Sequence edits in a minibinder against a DUF2239 domain-containing protein

The target is a DUF2239 domain-containing protein: MTATPFLPSYTAFDGHRRIASGPLATVALAVKCIAGDGMAGTVLIFDDATGRSIDLDLRGTADEVRARYAPPARDVAQDAGTAGDPAGAAEQRGRGRPKLGVVSREVTLLPRHWDWLAAQPGGASVALRKLVEDARRTHAAADRRRDAQARAYHFMSALAGDLPGFEEATRMLYANDLTRMAERIAGWPDDVRDHALALARGELPPSTEAC

The starting binder has 65 residues: EKRIKVPESILLRLAEKAFEKFMETGDPKYFEFNLKLIRMAKVKKGELSEEDYKDYQEYKKIINQ

Computed backbone of the complex, before any changes:
């Protein structure tokens, strides 16, 4: 597993200069502070998960903007507060506690597959769980790479599509040669170059605020 | 030589469709269509030569199948 950046994240650019990064409300307020209510035509706000720009409504006071883009209120009430909950009495002496969330299902495999699974340490059920989890991990890594490629592409096409080396950098991105990509874009404006590489590497930009 | 104006937003929307086709199919022609359309929009600002315009129309036909 690669490092987990903070999500969701948004990043605002005024032309080629990054002016804010962080949660949506934070970025909205920073852009409002710098550009006032009339957002400059060059300010773009990107969703870092997708690399696509988004439009925000910055009208009104800072408090109104903060409320408009605050995360939804969390439910703190646990309305299933029935006194009859038997959770305490359900802790049975089963050693392999069902709190692992395992569920049985019937599957059909070839006899040689069952023979092999049964011979593995821990038996067929343990072996199969390990194999499935390993496969999930492998697929998740590939999915994260494809997502990183896509978000870097969207960002680059929006802000760097007319910069020298864009086409070759994009080819290097999809070849997953981030070293050569970095070489091709070394001459780009610093903030654009650094953000494109961060998105391609699966890294979130650090939070920044101009105000 | 005659120039034909195509709005940048139209070129960019078509480029995004080409990118989506590339992600769905893995077919490298859609990746190349995407890059050419981005260049038409961002470098040429939608001012296409007759050759570029023919290419744009051909890409549009293939992408929109």
């Amino acid at each position: 597993m690669t490092a987990t950046p903070f999500l969701p994240s948004y990043t605002a650019f005024d032309g080629h200069r990054r002016i804010a990064s962080g949660p949506l409300a934070t970025v909205a307020l920073a852009v409002k502070c710098i550009a006032g209510d009339g957002m400059a035509g060059t300010v773009l706000i990107f969703d870092d998960a997708t690399g696509r720009s988004i439009d925000l409504d910055l009208r009104g006071t800072a408090d109104e903007v903060r409320a408009r883009y605050a995360p939804p209120a969390r439910d703190v009430a646990q309305d299933a507060g029935t006194a009859g909950d038997p959770a305490g009495a359900a802790e049975q002496r089963g050693r392999g506690r069902p709190k692992l969330g395992v569920v049985s299902r019937e599957v059909t495999l070839l006899p040689r597959h069952w023979d092999w699974l049964a011979a593995q340490p821990g038996g067929a059920s343990v072996a199969l769980r390990k194999l499935v989890e390993d496969a999930r991990r492998t697929h998740a890594a590939a999915d994260r790479r494809r997502d990183a490629q896509a978000r870097a592409y969207h960002f680059m096409s929006a802000l760097a599509g007319d910069l020298p080396g864009f086409e070759e950098a994009t080819r290097m991105l999809y070849a997953n040669d981030l070293t050569r990509m970095a070489e091709r874009i070394a001459g780009w404006p610093d903030d654009v170059r650094d953000h494109a590489l961060a998105l391609a590497r699966g890294e979130l930009p650090p939070s920044t605020e101009a105000c | 030589e005659k120039r034909i104006k195509v709005p940048e937003s139209i070129l960019l929307r078509l480029a995004e469709k080409a990118f989506e086709k590339f992600m769905e199919t893995g077919d490298p022609k859609y990746f190349e269509f995407n890059l050419k359309l981005i260049r038409m929009a961002k470098v040429k600002k939608g001012e296409l030569s007759e050759e570029d315009y023919k290419d744009y129309q051909e890409y549009k036909k293939i992408i929109n199948q």

Every structure and effect described here comes from computational prediction, and none has been measured.

What does E20A do to the starting design, where E20 in the binder's first helix only grazes the target's R52? Computed binding stays about the same, so the starting design remains the current lead. A20 makes no lasting contact with the target, and the glutamate probably contributes little.

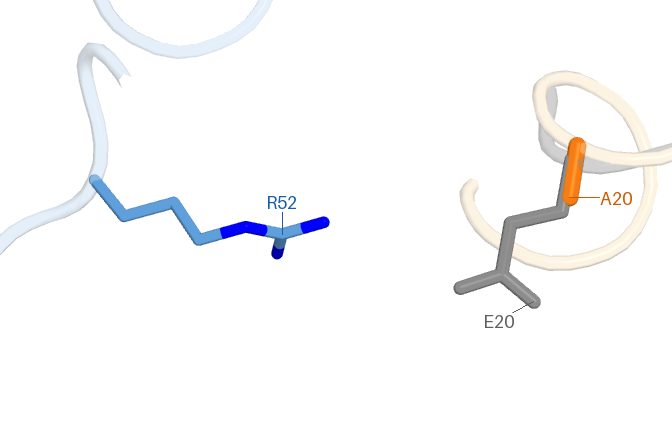
E20A beside target R52, with the old side chain in gray, the new one in orange and the target in blue. The close-ups each come from a single predicted structure, whose polar contacts are dashed; the text counts only contacts that most of the models share.

F31, in the binder's second helix, rests against target T170, R171 and Y174. How does the mutant F31D fare? It is predicted to weaken binding greatly, and the binder can no longer be placed reliably on the target. A short, charged side chain is probably a poor substitute for a nonpolar one covering this patch.

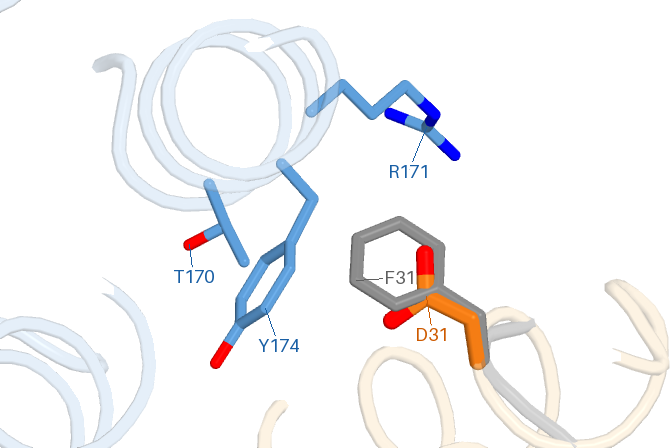
F31D overlaid on the earlier design's pose, with target T170, R171 and Y174.

Further along that helix, L35 touches target T170 and R171, and I38 touches target F166. What follows from L35Y/I38Q? Computed binding drops sharply, leaving no trustworthy arrangement of the complex. Tyrosine may be too bulky and glutamine too polar, but this mutant cannot separate their effects.

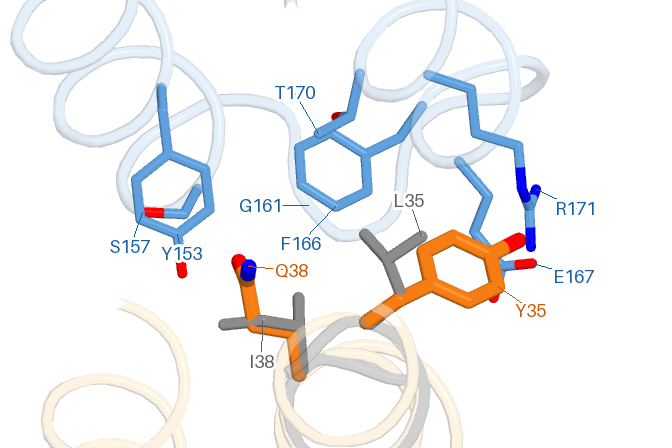
L35Y/I38Q on the earlier design's pose, with target residues including F166, T170 and R171.

What about I38V alone, which trims one carbon from the side chain touching target F166? This edit is predicted to diminish binding. The binder's placement becomes uncertain, so new contacts cannot be read. Since valine is also nonpolar and branched, the result suggests that reach matters here.

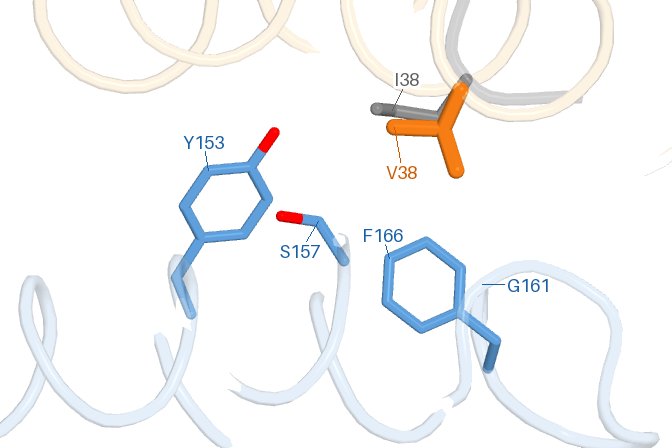
I38V with target Y153, S157, G161 and F166.

Binder E16, in the first helix, forms a salt bridge with target R52, while G26, in a binder loop, has no stable partner on the target. How does E16D/G26R compare? The pair is predicted to strengthen binding and becomes the current lead. D16 keeps the salt bridge and adds a hydrogen bond to target Y153, which binder I38 now also touches. R26 lies near the target's R146, another positive charge. The contacts make the shorter acid the more plausible contributor, but neither edit is tested alone.

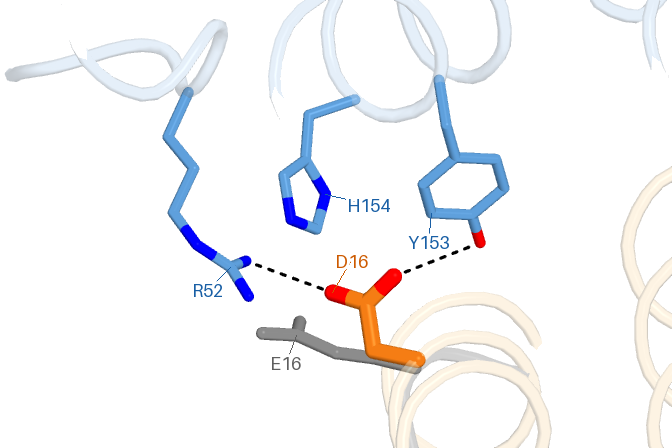
E16D with target R52, Y153 and H154.

R39, in the binder's second helix, makes only glancing contact with target E167. Does R39Y matter? Computed binding goes down, and arginine stays. Y39 finds no steady partner, and binder D16 loses its hydrogen bond to target Y153. A positive charge near E167 may help even without close contact.

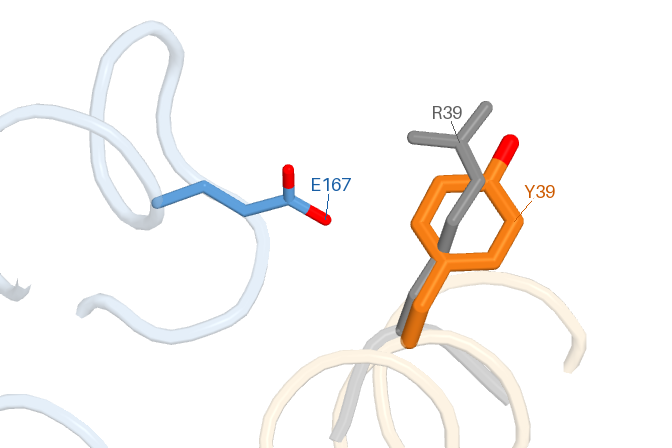
R39Y with target E167.

What happens when F31I replaces the binder ring lying against target T170, R171 and Y174? The edit is predicted to boost binding and joins E16D/G26R in the current lead. I31 touches only Y174 of the three, but other contacts shift. Binder R26 and N34 gain hydrogen bonds to target Q149 and Y174, respectively, and binder R39 forms a salt bridge with target E167, while the bridge from binder K45 to target D162 is lost. A smaller side chain that is still nonpolar may let its neighbors settle closer.

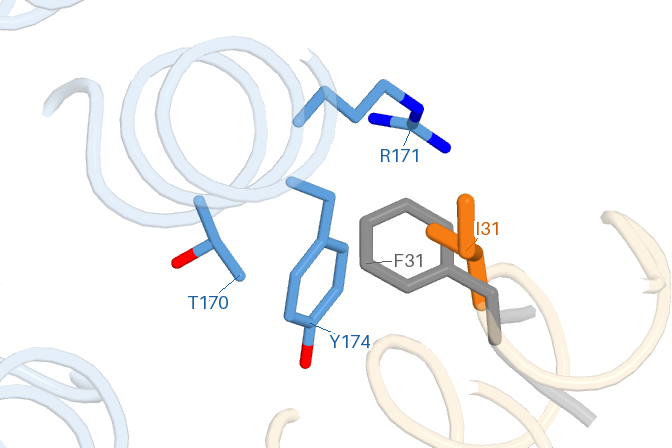
F31I with target T170, R171 and Y174.

V43, late in the binder's second helix, leans on target D162. What does the extra carbon of V43I do? Predicted binding is essentially unchanged, and the current lead keeps valine. I43 meets the same target residue, so the added bulk seems to find nothing more to hold.

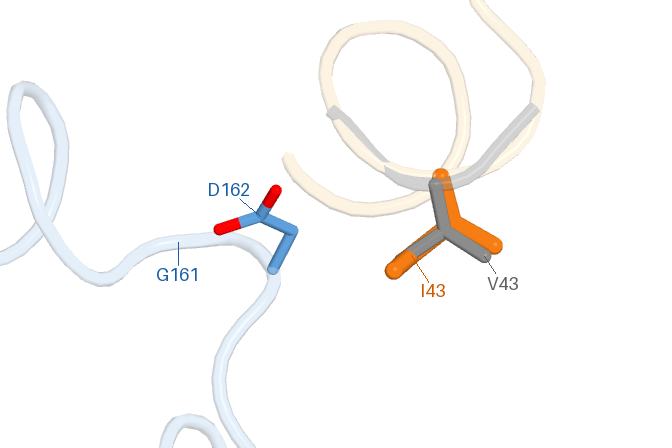
V43I with target G161 and D162.

In the binder's first helix, F19 sits against target A150, Y153, H154 and Y174. How does F19H fare? Computed binding goes up, and the edit is carried into the current lead. H19 touches just the two tyrosines and forms a hydrogen bond to Y174. Binder M23 gains contact with target Y174 and binder I31 with target T170, while binder R26 is again near the positive target R146. Lost are the binder's hydrogen bonds from D16 to target Y153 and from N34 to target Y174, along with the packing of binder K42 against target A158. Histidine may suit this spot because it offers both a flat ring and a polar partner for tyrosine, though so many shifts leave the cause uncertain.

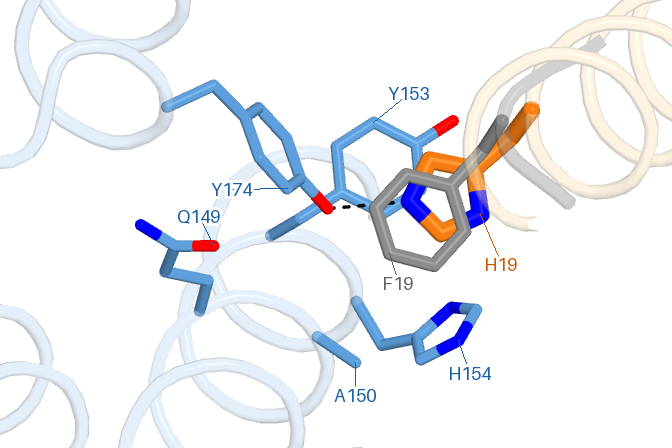
F19H with target Q149, A150, Y153, H154 and Y174.

Binder I38 now lies against target Y153 and F166. What does histidine do here, in I38H? It is predicted to diminish binding severely. H38 forms a hydrogen bond to target Y153 and touches S157 and F166, but binder I31 loses target T170, binder L35 loses target F166, and binder K42 loses its hydrogen bond to the backbone of target A158. The polar ring probably disturbs the seating of the helix, costing more than one hydrogen bond repays.

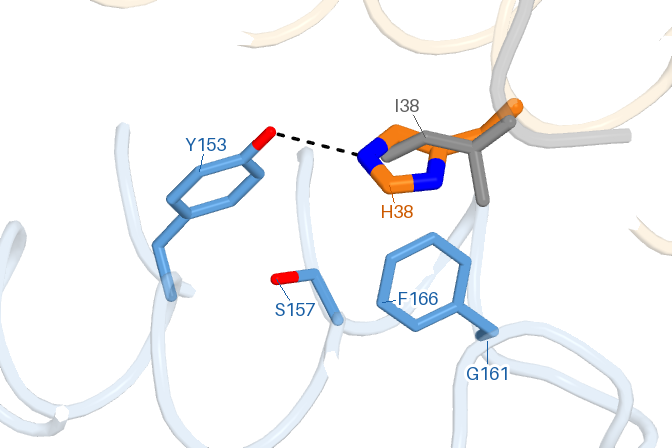
I38H with target Y153, S157, G161 and F166.

How does the current lead respond to V43A, which shrinks the side chain resting on target D162? Computed binding falls, so valine is retained. A43 hardly reaches D162. Together with V43I, this suggests that the position needs about a valine's bulk and gains nothing from a little more.

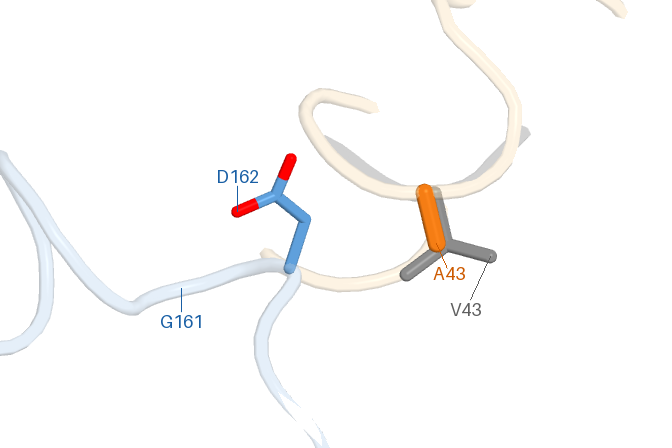
V43A with target G161 and D162.

Binder I31 covers target T170 and Y174. What is the effect of I31D? The mutant is predicted to weaken binding drastically and yields no dependable model of the complex. Aspartate fares as poorly in place of isoleucine as in place of phenylalanine, likely because burying a charge here strips it of water without supplying a good partner.

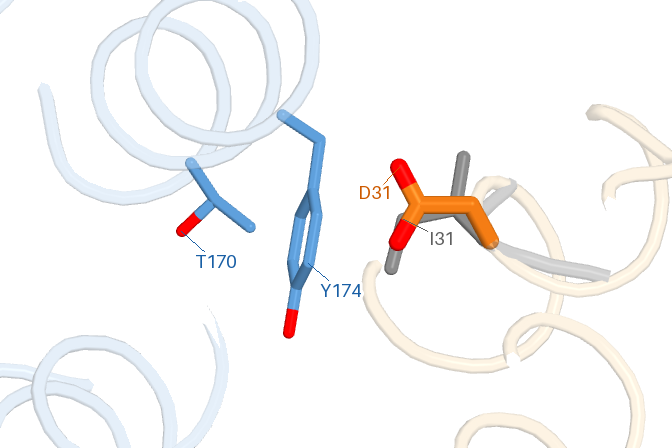
I31D overlaid on the earlier design's pose, with target T170 and Y174.

E32, in the binder's second helix, makes a salt bridge with target R171. What comes of E32M? This edit is predicted to diminish binding and is left behind. M32 only brushes R171, and binder I31 slips away from target T170. Methionine has comparable length but no charge, so the missing salt bridge is the likely cost.

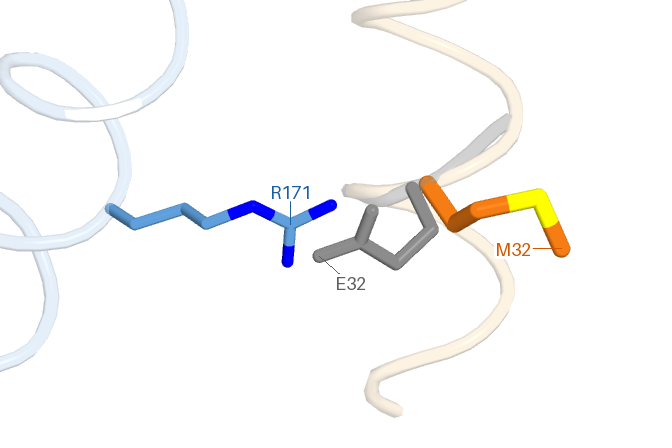
E32M with target R171.

What about E32D/L35Y, which shortens that partner of target R171 and enlarges the leucine nestled among target F166, E167, T170 and R171? Computed binding goes down steeply, and the binder's position is too uncertain to assign contacts. Both mutants containing L35Y do badly, which is consistent with crowding by tyrosine, but each carries a second edit that could be responsible.

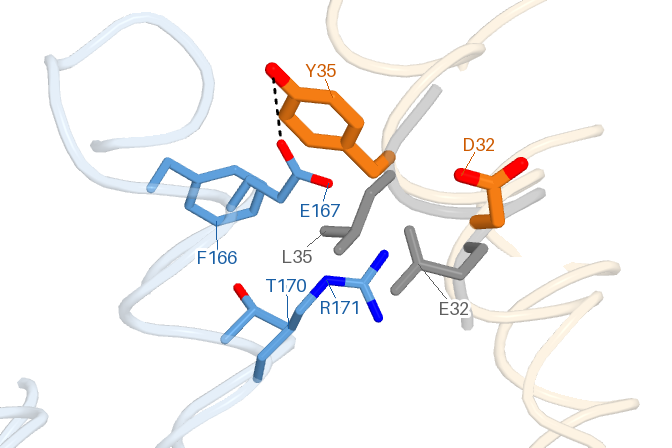
E32D/L35Y with target F166, E167, T170 and R171.

Binder D16 pairs with target R52, and binder L35 sits among target F166, E167, T170 and R171. How does D16L/L35Q compare with the current lead? It is predicted to weaken binding by a wide margin, with no reliable placement on the target. Removing a salt bridge and putting an amide in a closely packed site could each be costly, and their shares cannot be told apart.

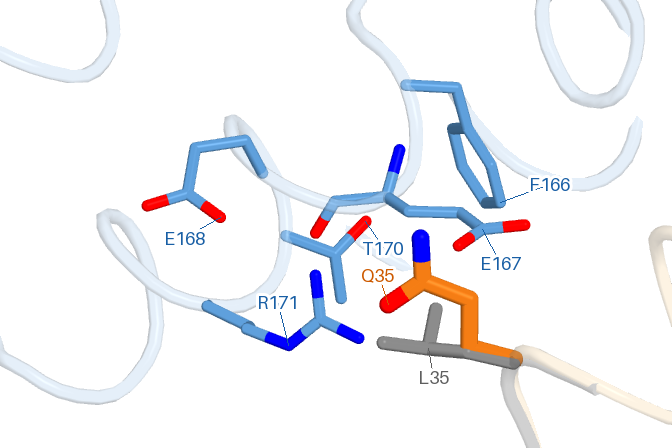
L35Q on the earlier design's pose, with target residues including F166, E167, T170 and R171.

In the current lead, R39 forms a salt bridge with target E167. What does R39D do? Computed binding falls a long way. D39 puts a negative charge next to E167, while binder M23 and I31 lose contact with target Y174 and T170, respectively. A new salt bridge from binder E20 to target R52 does not make up the difference. Repulsion is the likely reason, which fits the milder loss with uncharged tyrosine earlier.

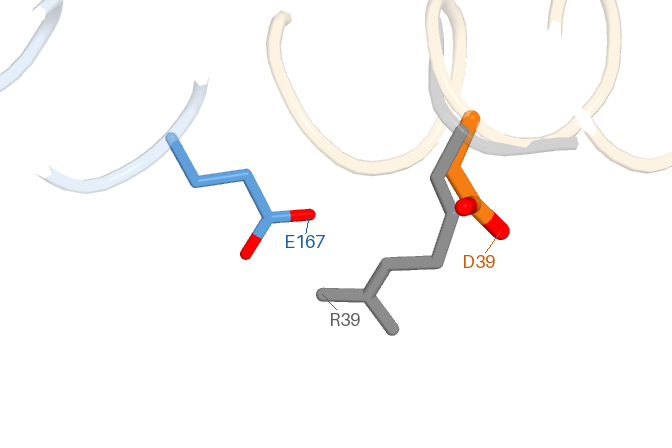
R39D with target E167.

Binder I31 touches target T170 and Y174, while K42, in the same binder helix, hydrogen-bonds to the backbone of target S157 and A158 and lies along G161 and D162. What results from I31S/K42H? The pair is predicted to diminish binding greatly, and no credible bound arrangement emerges. Serine offers little nonpolar surface, and histidine probably lacks lysine's reach to the backbone, but either edit or both could account for the loss.

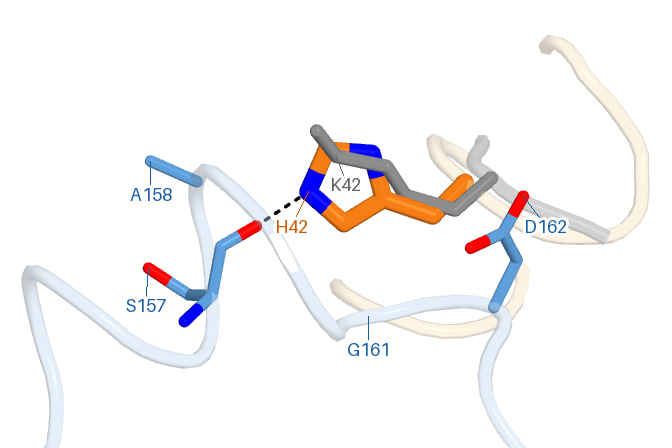
K42H with target S157, A158, G161 and D162.

The best design in the series is E16D/F19H/G26R/F31I. It is predicted to bind far more strongly than the starting design, and its interface is modelled with confidence.

Its sequence is: EKRIKVPESILLRLADKAHEKFMETRDPKYIEFNLKLIRMAKVKKGELSEEDYKDYQEYKKIINQ

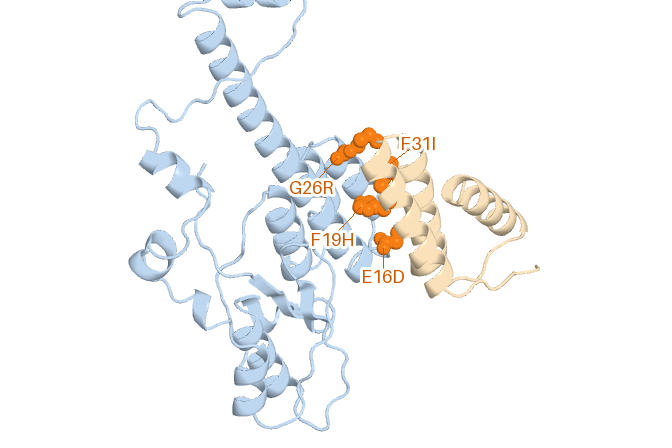
The whole final complex, with the target in pale blue, the binder in pale orange and the side chains that differ from the start as orange spheres.

The predictions favor a binder whose second helix presents medium-sized nonpolar side chains, I31, L35 and I38, to the target surface around Y153, F166, T170 and Y174. Isoleucine is preferred to phenylalanine at binder position 31, and to valine or histidine at 38. The case for leucine at 35 rests on its contacts and on paired edits. At binder position 43, valine or isoleucine serves against target D162. In the first helix, histidine is favored over phenylalanine at 19, where it joins binder F22 and M23 around target Y174.

Around this core, the predictions favor complementary charges: an acid at binder position 16 for target R52, glutamate at 32 for target R171, and arginine at 39 for target E167. Binder R26, N34 and K42 supply hydrogen bonds to target Q149, Y153 and the backbone of S157 and A158, respectively, though no mutant isolates their value. For computed binding, the things to avoid in the binder are aspartate at 31 or 39, a polar ring at 38, smaller side chains at 38 or 43, and loss of the charge at 32 or 39.